# Changing a minibinder against a HigB domain protein, variant by variant

The target was a bacterial HigB domain-containing protein, annotated as the antitoxin component of a toxin-antitoxin system.

Target sequence: MHIIARKTLIEFAEKYPDAKAPLKRWWTVCRKNNFGSFAELKRTFGSADIVLNCLIFNIGEGKYRLVARVNFTAYRLWIKYILPHKAYEKLNLREDEKCQ

The site lay across several strands and the end of the target chain. It combined the positively charged R69, R76 and K80 with the hydrophobic I4 and W78.

The starting design was a helical minibinder of 89 residues: NNMTKFQRVRAIVEKADDKVAKIADAMGDAAEEQKDEILELLEDELDNHMDELENVFKVVIAMARMAGAKKQKKEMEDLLEELKEVLNE

The predicted pose of the binder on its target:
Amino acid sequence: MHIIARKTLIEFAEKYPDAKAPLKRWWTVCRKNNFGSFAELKRTFGSADIVLNCLIFNIGEGKYRLVARVNFTAYRLWIKYILPHKAYEKLNLREDEKCQ
Amino acid sequence: NNMTKFQRVRAIVEKADDKVAKIADAMGDAAEEQKDEILELLEDELDNHMDELENVFKVVIAMARMAGAKKQKKEMEDLLEELKEVLNE
Repeated sequence: MHIIARKTLIEFAEKYPDAKAPLKRWWTVCRKNNFGSFAELKRTFGSADIVLNCLIFNIGEGKYRLVARVNFTAYRLWIKYILPHKAYEKLNLREDEKCQ
Repeated sequence: NNMTKFQRVRAIVEKADDKVAKIADAMGDAAEEQKDEILELLEDELDNHMDELENVFKVVIAMARMAGAKKQKKEMEDLLEELKEVLNE
């Protein structure tokens, strides 16, 4: 999967150093695999969810959420949010244009 | 279940994403960072007001011209025309 953009991960890890290793693991797995569907992705990321065109990943044993818009045909992920779990709970992704 | 204006614009931008990738490939390895920056700009415009979306398309057209990618330039010009029509509805 092509991830747009790695700098977003680096910037978040500077603010939240305990996210650095989990985000690097997430990035490495996504870069090594081309997932053509959510079903394929969920075999690798068992706790992942999908809302419209956004994938939701658990990072750092649930401390953080990473939300990315996916295009499975193009094998692209755009990082929309990386948030502490409490901040993520305030999102309504079903009504978020970023996930349409 | 009809496509919204936003969904129609997103479809145009996804075609533009593919052209950006092809133009960057024609420019070689040095263009990888420029590719990601443009893909991010296109996505940011969809996430916000789309006020600069036409200008980002013009930047992609200029890249195609500089790369000698005449096919991609023409296709991007056609996509820009389509974008303008949808945005003016």

On the binder's first helix, E14 and D18 formed salt bridges with target R69 and R76, respectively. On the second, L39 and E40 rested against target I4, while E43 and D47 paired with target K80. All structures and effects described here were predicted by a structural model and remain untested by experiment. Each variant was compared with its parent, the best design up to that point.

## 1. A21→V and K35→R

With A21→V and K35→R, the variant came out ahead in the prediction. Binder K35 had only grazed target H2, whereas arginine settled against it, perhaps because its flat guanidinium group suited the histidine ring. Position 21 stayed on the fringe of target R76. Neither change was tested alone, and both were carried forward.

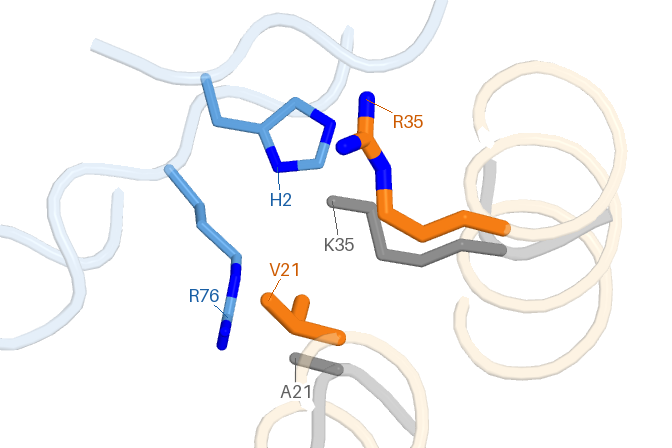
K35→R and A21→V near target H2 and R76, with old side chains in gray, new ones in orange and target residues in blue. These views use one predicted model apiece and draw its polar contacts as dashes; the text follows the consensus of the predictions, so the two can differ.

## 2. E40→D and E43→M

Predicted binding was far weaker after E40→D and E43→M. In the parent, E40 touched target I4 and A5 and paired with K7, while E43 bridged target R69 and K80 and lay against W78. The variant could not be placed reliably and was dropped. Removing the negative charge between two basic residues was a plausible cause, though shortening position 40 may have contributed.

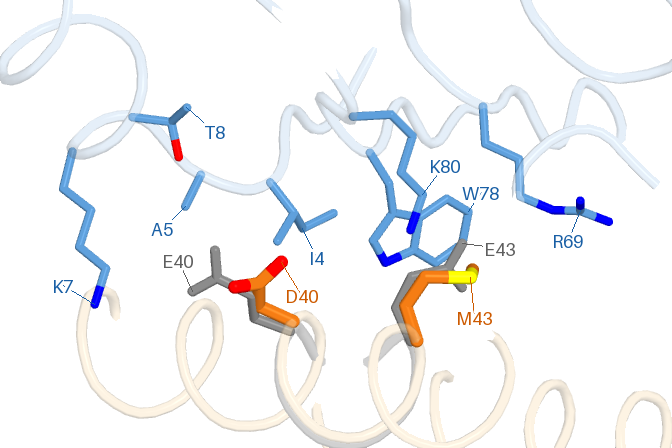
E43→M and E40→D, with target residues including I4, K7, R69, W78 and K80.

## 3. R10→E and D18→R

The reversals R10→E and D18→R made the design far less likely to bind, by the model. Binder R10 had sat against target R69 despite their like charges and hydrogen-bonded to the target's Q100 backbone. Binder D18 had paired with target R76, so arginine there may have turned attraction into repulsion. No dependable arrangement emerged to check this, and the parent stayed.

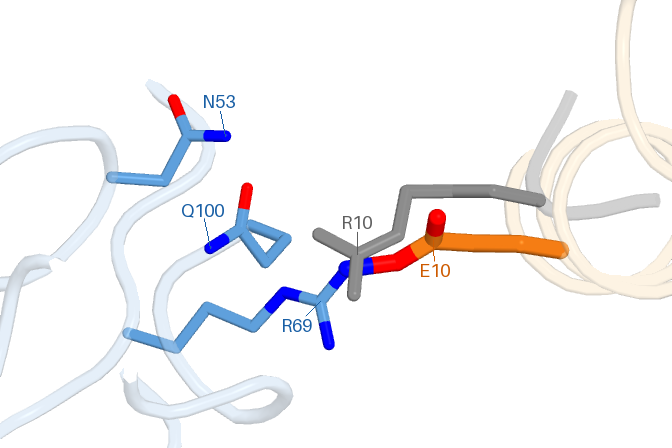
R10→E beside target N53, R69 and Q100.

## 4. F6→R and E14→D

F6→R and E14→D gave stronger predicted binding. F6 had no stable contact in the parent, but arginine reached target E97 and hydrogen-bonded to its backbone, which a phenylalanine side chain cannot do. The shorter D14 gave up the salt bridge to target R69, only brushing R69 and N71, and binder R10 lost its bond to target Q100. The new contact may have outweighed those losses. Both changes entered the parent.

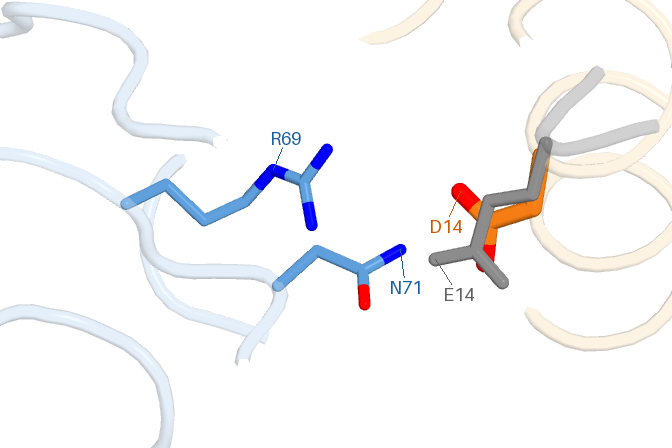
E14→D beside target R69 and N71.

## 5. D17→E and L39→Y

The variant carrying D17→E and L39→Y came out far behind in the prediction and was discarded. Binder D17 had skimmed target R76 and W78, while L39 made a hydrophobic contact with target I4. A bulkier tyrosine might have fitted poorly there, but without a trustworthy complex, the two changes could not be separated.

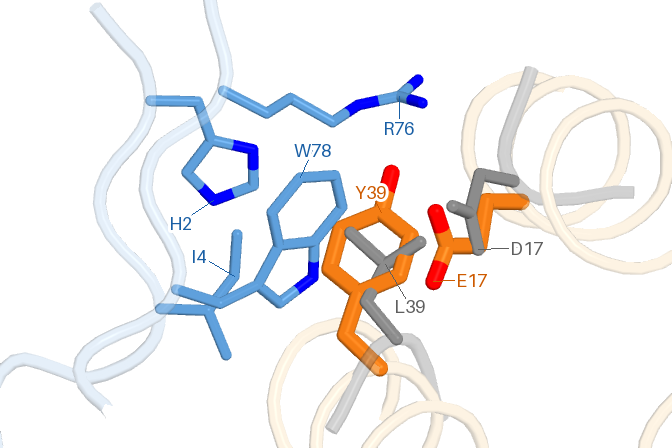
L39→Y and D17→E with target H2, I4, R76 and W78.

## 6. L39→K and D47→Y

After L39→K and D47→Y, predicted binding was much weaker. Lysine put a charge where leucine had met target I4, and tyrosine removed the acid that had paired with target K80 and touched K98. Either could have explained why the model found no convincing placement. The parent was retained.

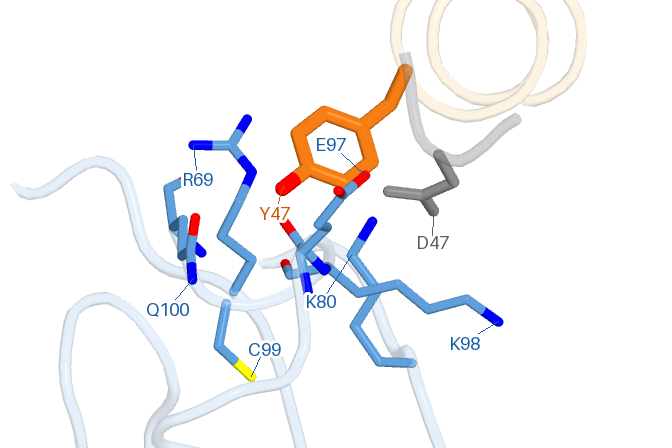
D47→Y, overlaid on the parent's pose, with target residues including R69, K80 and K98.

## 7. D17→A and E40→D

By the model, D17→A with E40→D was far less likely to bind. Both changes shortened side chains, one near target R76 and W78, the other against target I4. The binder's position became uncertain, leaving no new contacts to interpret, and neither change was kept.

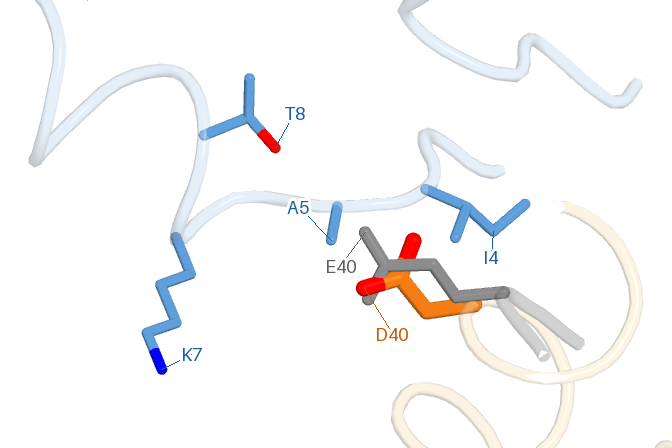
E40→D with target I4, A5, K7 and T8.

## 8. E40→Q and L41→K

E40→Q and L41→K put the variant ahead in the prediction. Glutamine preserved glutamate's length and its contact with target I4, while position 41 had no lasting target contact before or after. A neutral side chain may have suited the hydrophobic neighbor better, but the contacts did not explain the gain. This variant became the parent.

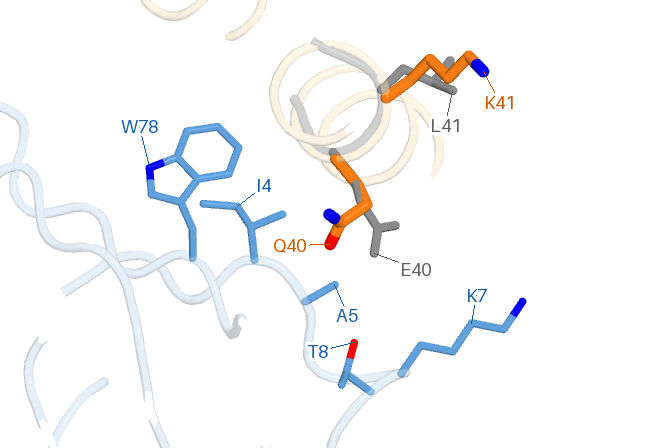
E40→Q and L41→K with target residues including I4, K7 and W78.

## 9. D17→A and D25→E

Combining D17→A with D25→E left predicted binding far weaker. Alanine still skimmed target R76 and W78, and position 25 made no steady contact. Elsewhere, binder R6 lost its bond to target E97, while binder R10 bonded to target Q100 and binder D14 paired with target R69. Losing an acid near R76 may have mattered more than its light contact suggested. The parent stood.

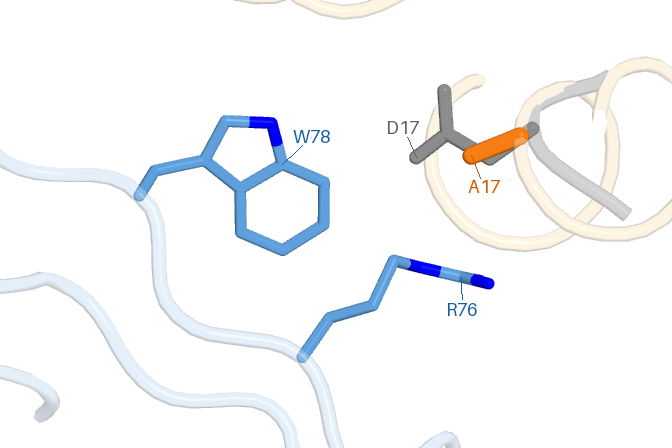
D17→A beside target R76 and W78.

## 10. D17→L and D18→E

The pair D17→L and D18→E fell far behind in the prediction and was set aside. Leucine made fuller contact with target W78, and E18 kept the salt bridge to target R76, so the contacts offered no clear explanation. Lost charge at 17 or extra length at 18 may have been responsible.

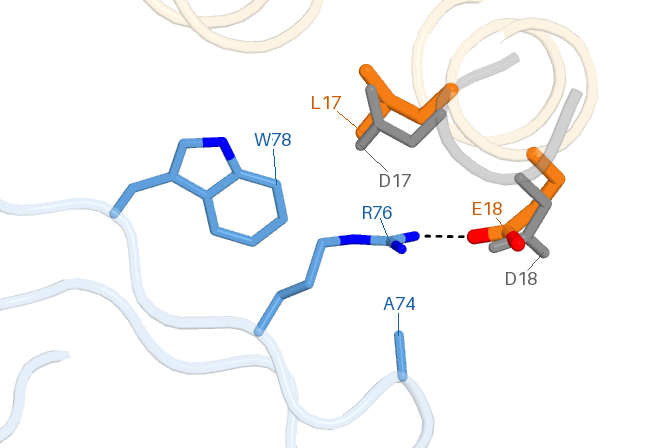
D17→L and D18→E with target A74, R76 and W78.

## 11. D18→N and Q40→D

With D18→N and Q40→D, the design was less likely to bind, by the model. N18 held target R76 through a hydrogen bond in place of a salt bridge. D40 stayed against target I4 and gained a salt bridge to K7, which apparently did not compensate. Neither change was adopted.

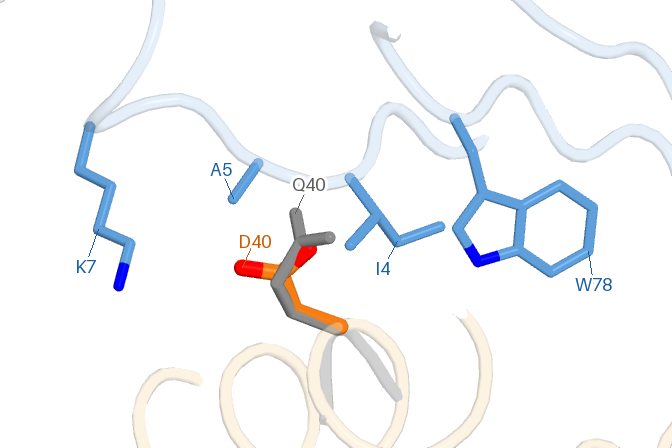
Q40→D with target I4, A5, K7 and W78.

## 12. E43→K and D47→E

E43→K and D47→E produced far weaker predicted binding. Binder E43 had paired with target R69 and K80, so lysine probably faced repulsion there. The change at 47 kept the charge but lengthened another partner of K80. No reliable complex was obtained, and the parent remained.

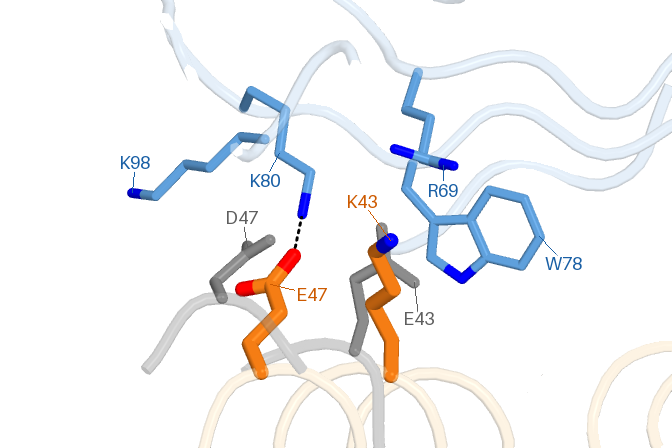
E43→K and D47→E with target R69, W78, K80 and K98.

## 13. D17→A and D18→N

Together, D17→A and D18→N came out far behind in the prediction and were rejected. A17 only grazed target R76, and N18 replaced the salt bridge to it with a hydrogen bond. Contacts elsewhere shifted as in variant 9, and binder R10 also approached the like-charged target K80. Removing both acids near R76 may have unsettled the first helix.

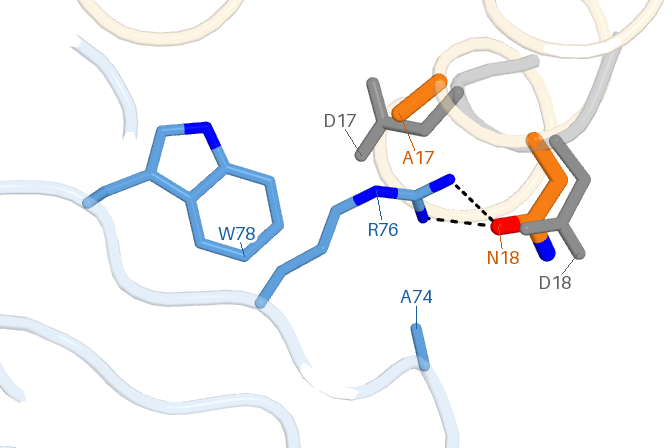
D18→N and D17→A with target A74, R76 and W78.

## 14. D51→E and K73→E

Predicted binding was about the same after D51→E and K73→E. Position 51, in a binder loop, and position 73, on the fourth helix, had no steady target contact in either form, which fitted the outcome. The parent was kept.

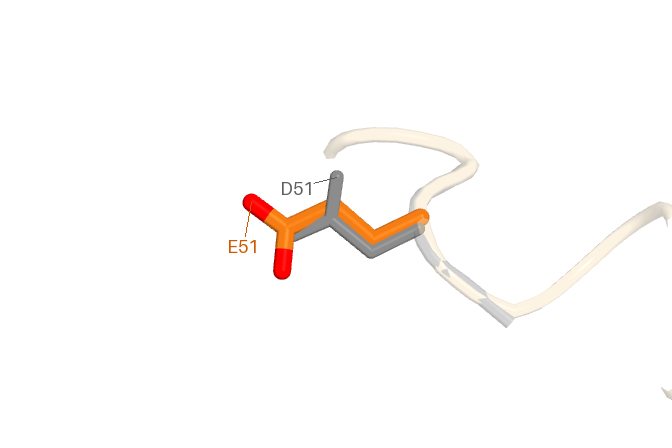
D51→E, with no target residue near enough to draw.

## 15. D25→E and Q72→A

D25→E and Q72→A finished roughly level with the parent in the prediction and were not carried forward. Neither position engaged the target, although binder R35 gained a hydrogen bond to target H2. Because D25→E was tolerated here, D17→A was the likelier cause of the loss in variant 9.

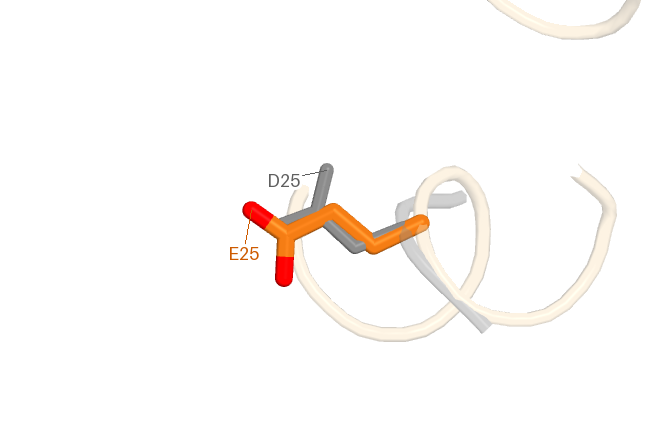
D25→E, with no target residue within drawing range.

## 16. R6→W and D17→S

The model rated R6→W with D17→S much less likely to bind. Tryptophan lay against target Q100, giving up arginine's bond to the E97 backbone, while serine still brushed target R76 and W78. Binder D14 paired with target R69, but binder R10 neared the positive target K80. Either change could have hurt, and both were dropped.

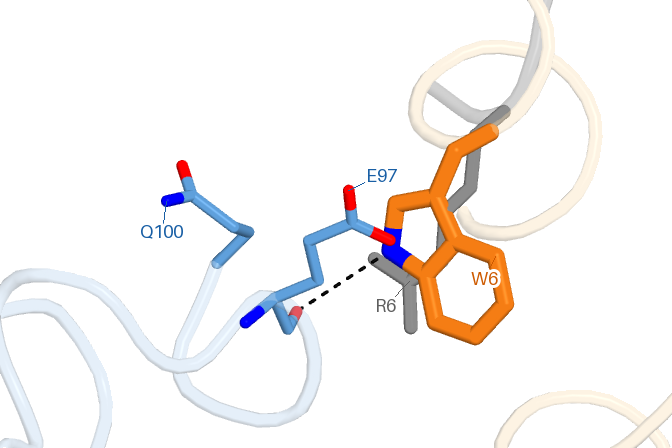
R6→W beside target E97 and Q100.

## 17. D17→E and Q40→I

With D17→E and Q40→I, predicted binding was far weaker, so the parent stayed. E17 leaned on target W78 and I40 kept the contact with target I4, while binder E43 lost its packing against target K80. Since glutamate preserved the charge, length may also have mattered at 17, though isoleucine could have shared the blame.

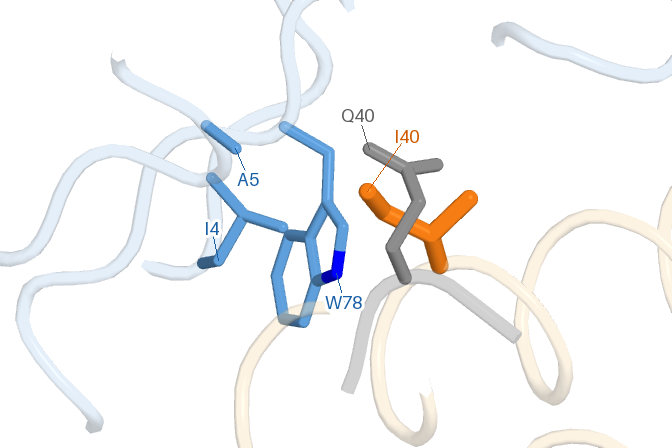
Q40→I with target I4, A5 and W78.

## The resulting design

Variant 8 was the best overall, carrying F6→R, E14→D, A21→V, K35→R, E40→Q and L41→K. It came out far ahead of the start in the prediction, with a confidently modelled interface.

Final sequence: NNMTKRQRVRAIVDKADDKVVKIADAMGDAAEEQRDEILQKLEDELDNHMDELENVFKVVIAMARMAGAKKQKKEMEDLLEELKEVLNE

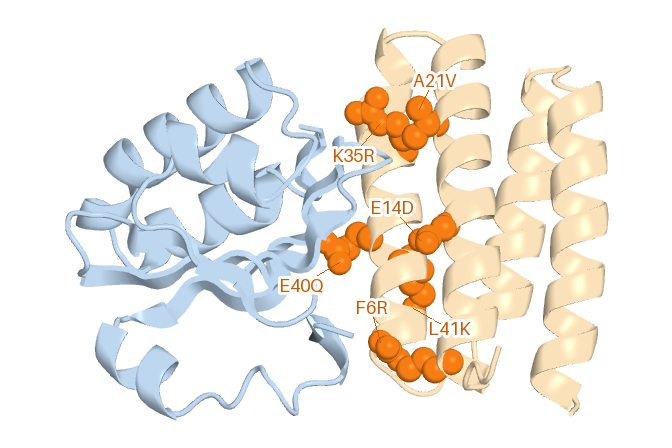
The final complex, with the target in pale blue, the binder in pale orange and side chains that differ from the start as orange spheres.

## What this target wants from a binder

The predictions favored acids facing the target's basic strands: binder D18 for R76, E43 for R69 and K80, and D47 for K80. They also appeared to favor aspartate at 17 despite its light contacts. Every variant replacing it fell far behind, although each carried a second change.

Around those charges, the favored design placed leucine at 39 and neutral glutamine at 40 against target I4. Binder R35 and D36 met target H2, an arginine at 6 reached the target's E97 backbone, and binder R10 lay against target R69.

The predictions argued against neutralizing or reversing the key acids, or putting an aromatic or charged residue at 39, with the caution that all changes came in pairs. Extra packing on target W78 or a new salt bridge to K7 was not enough to put a variant ahead when D17 or D18 was disturbed.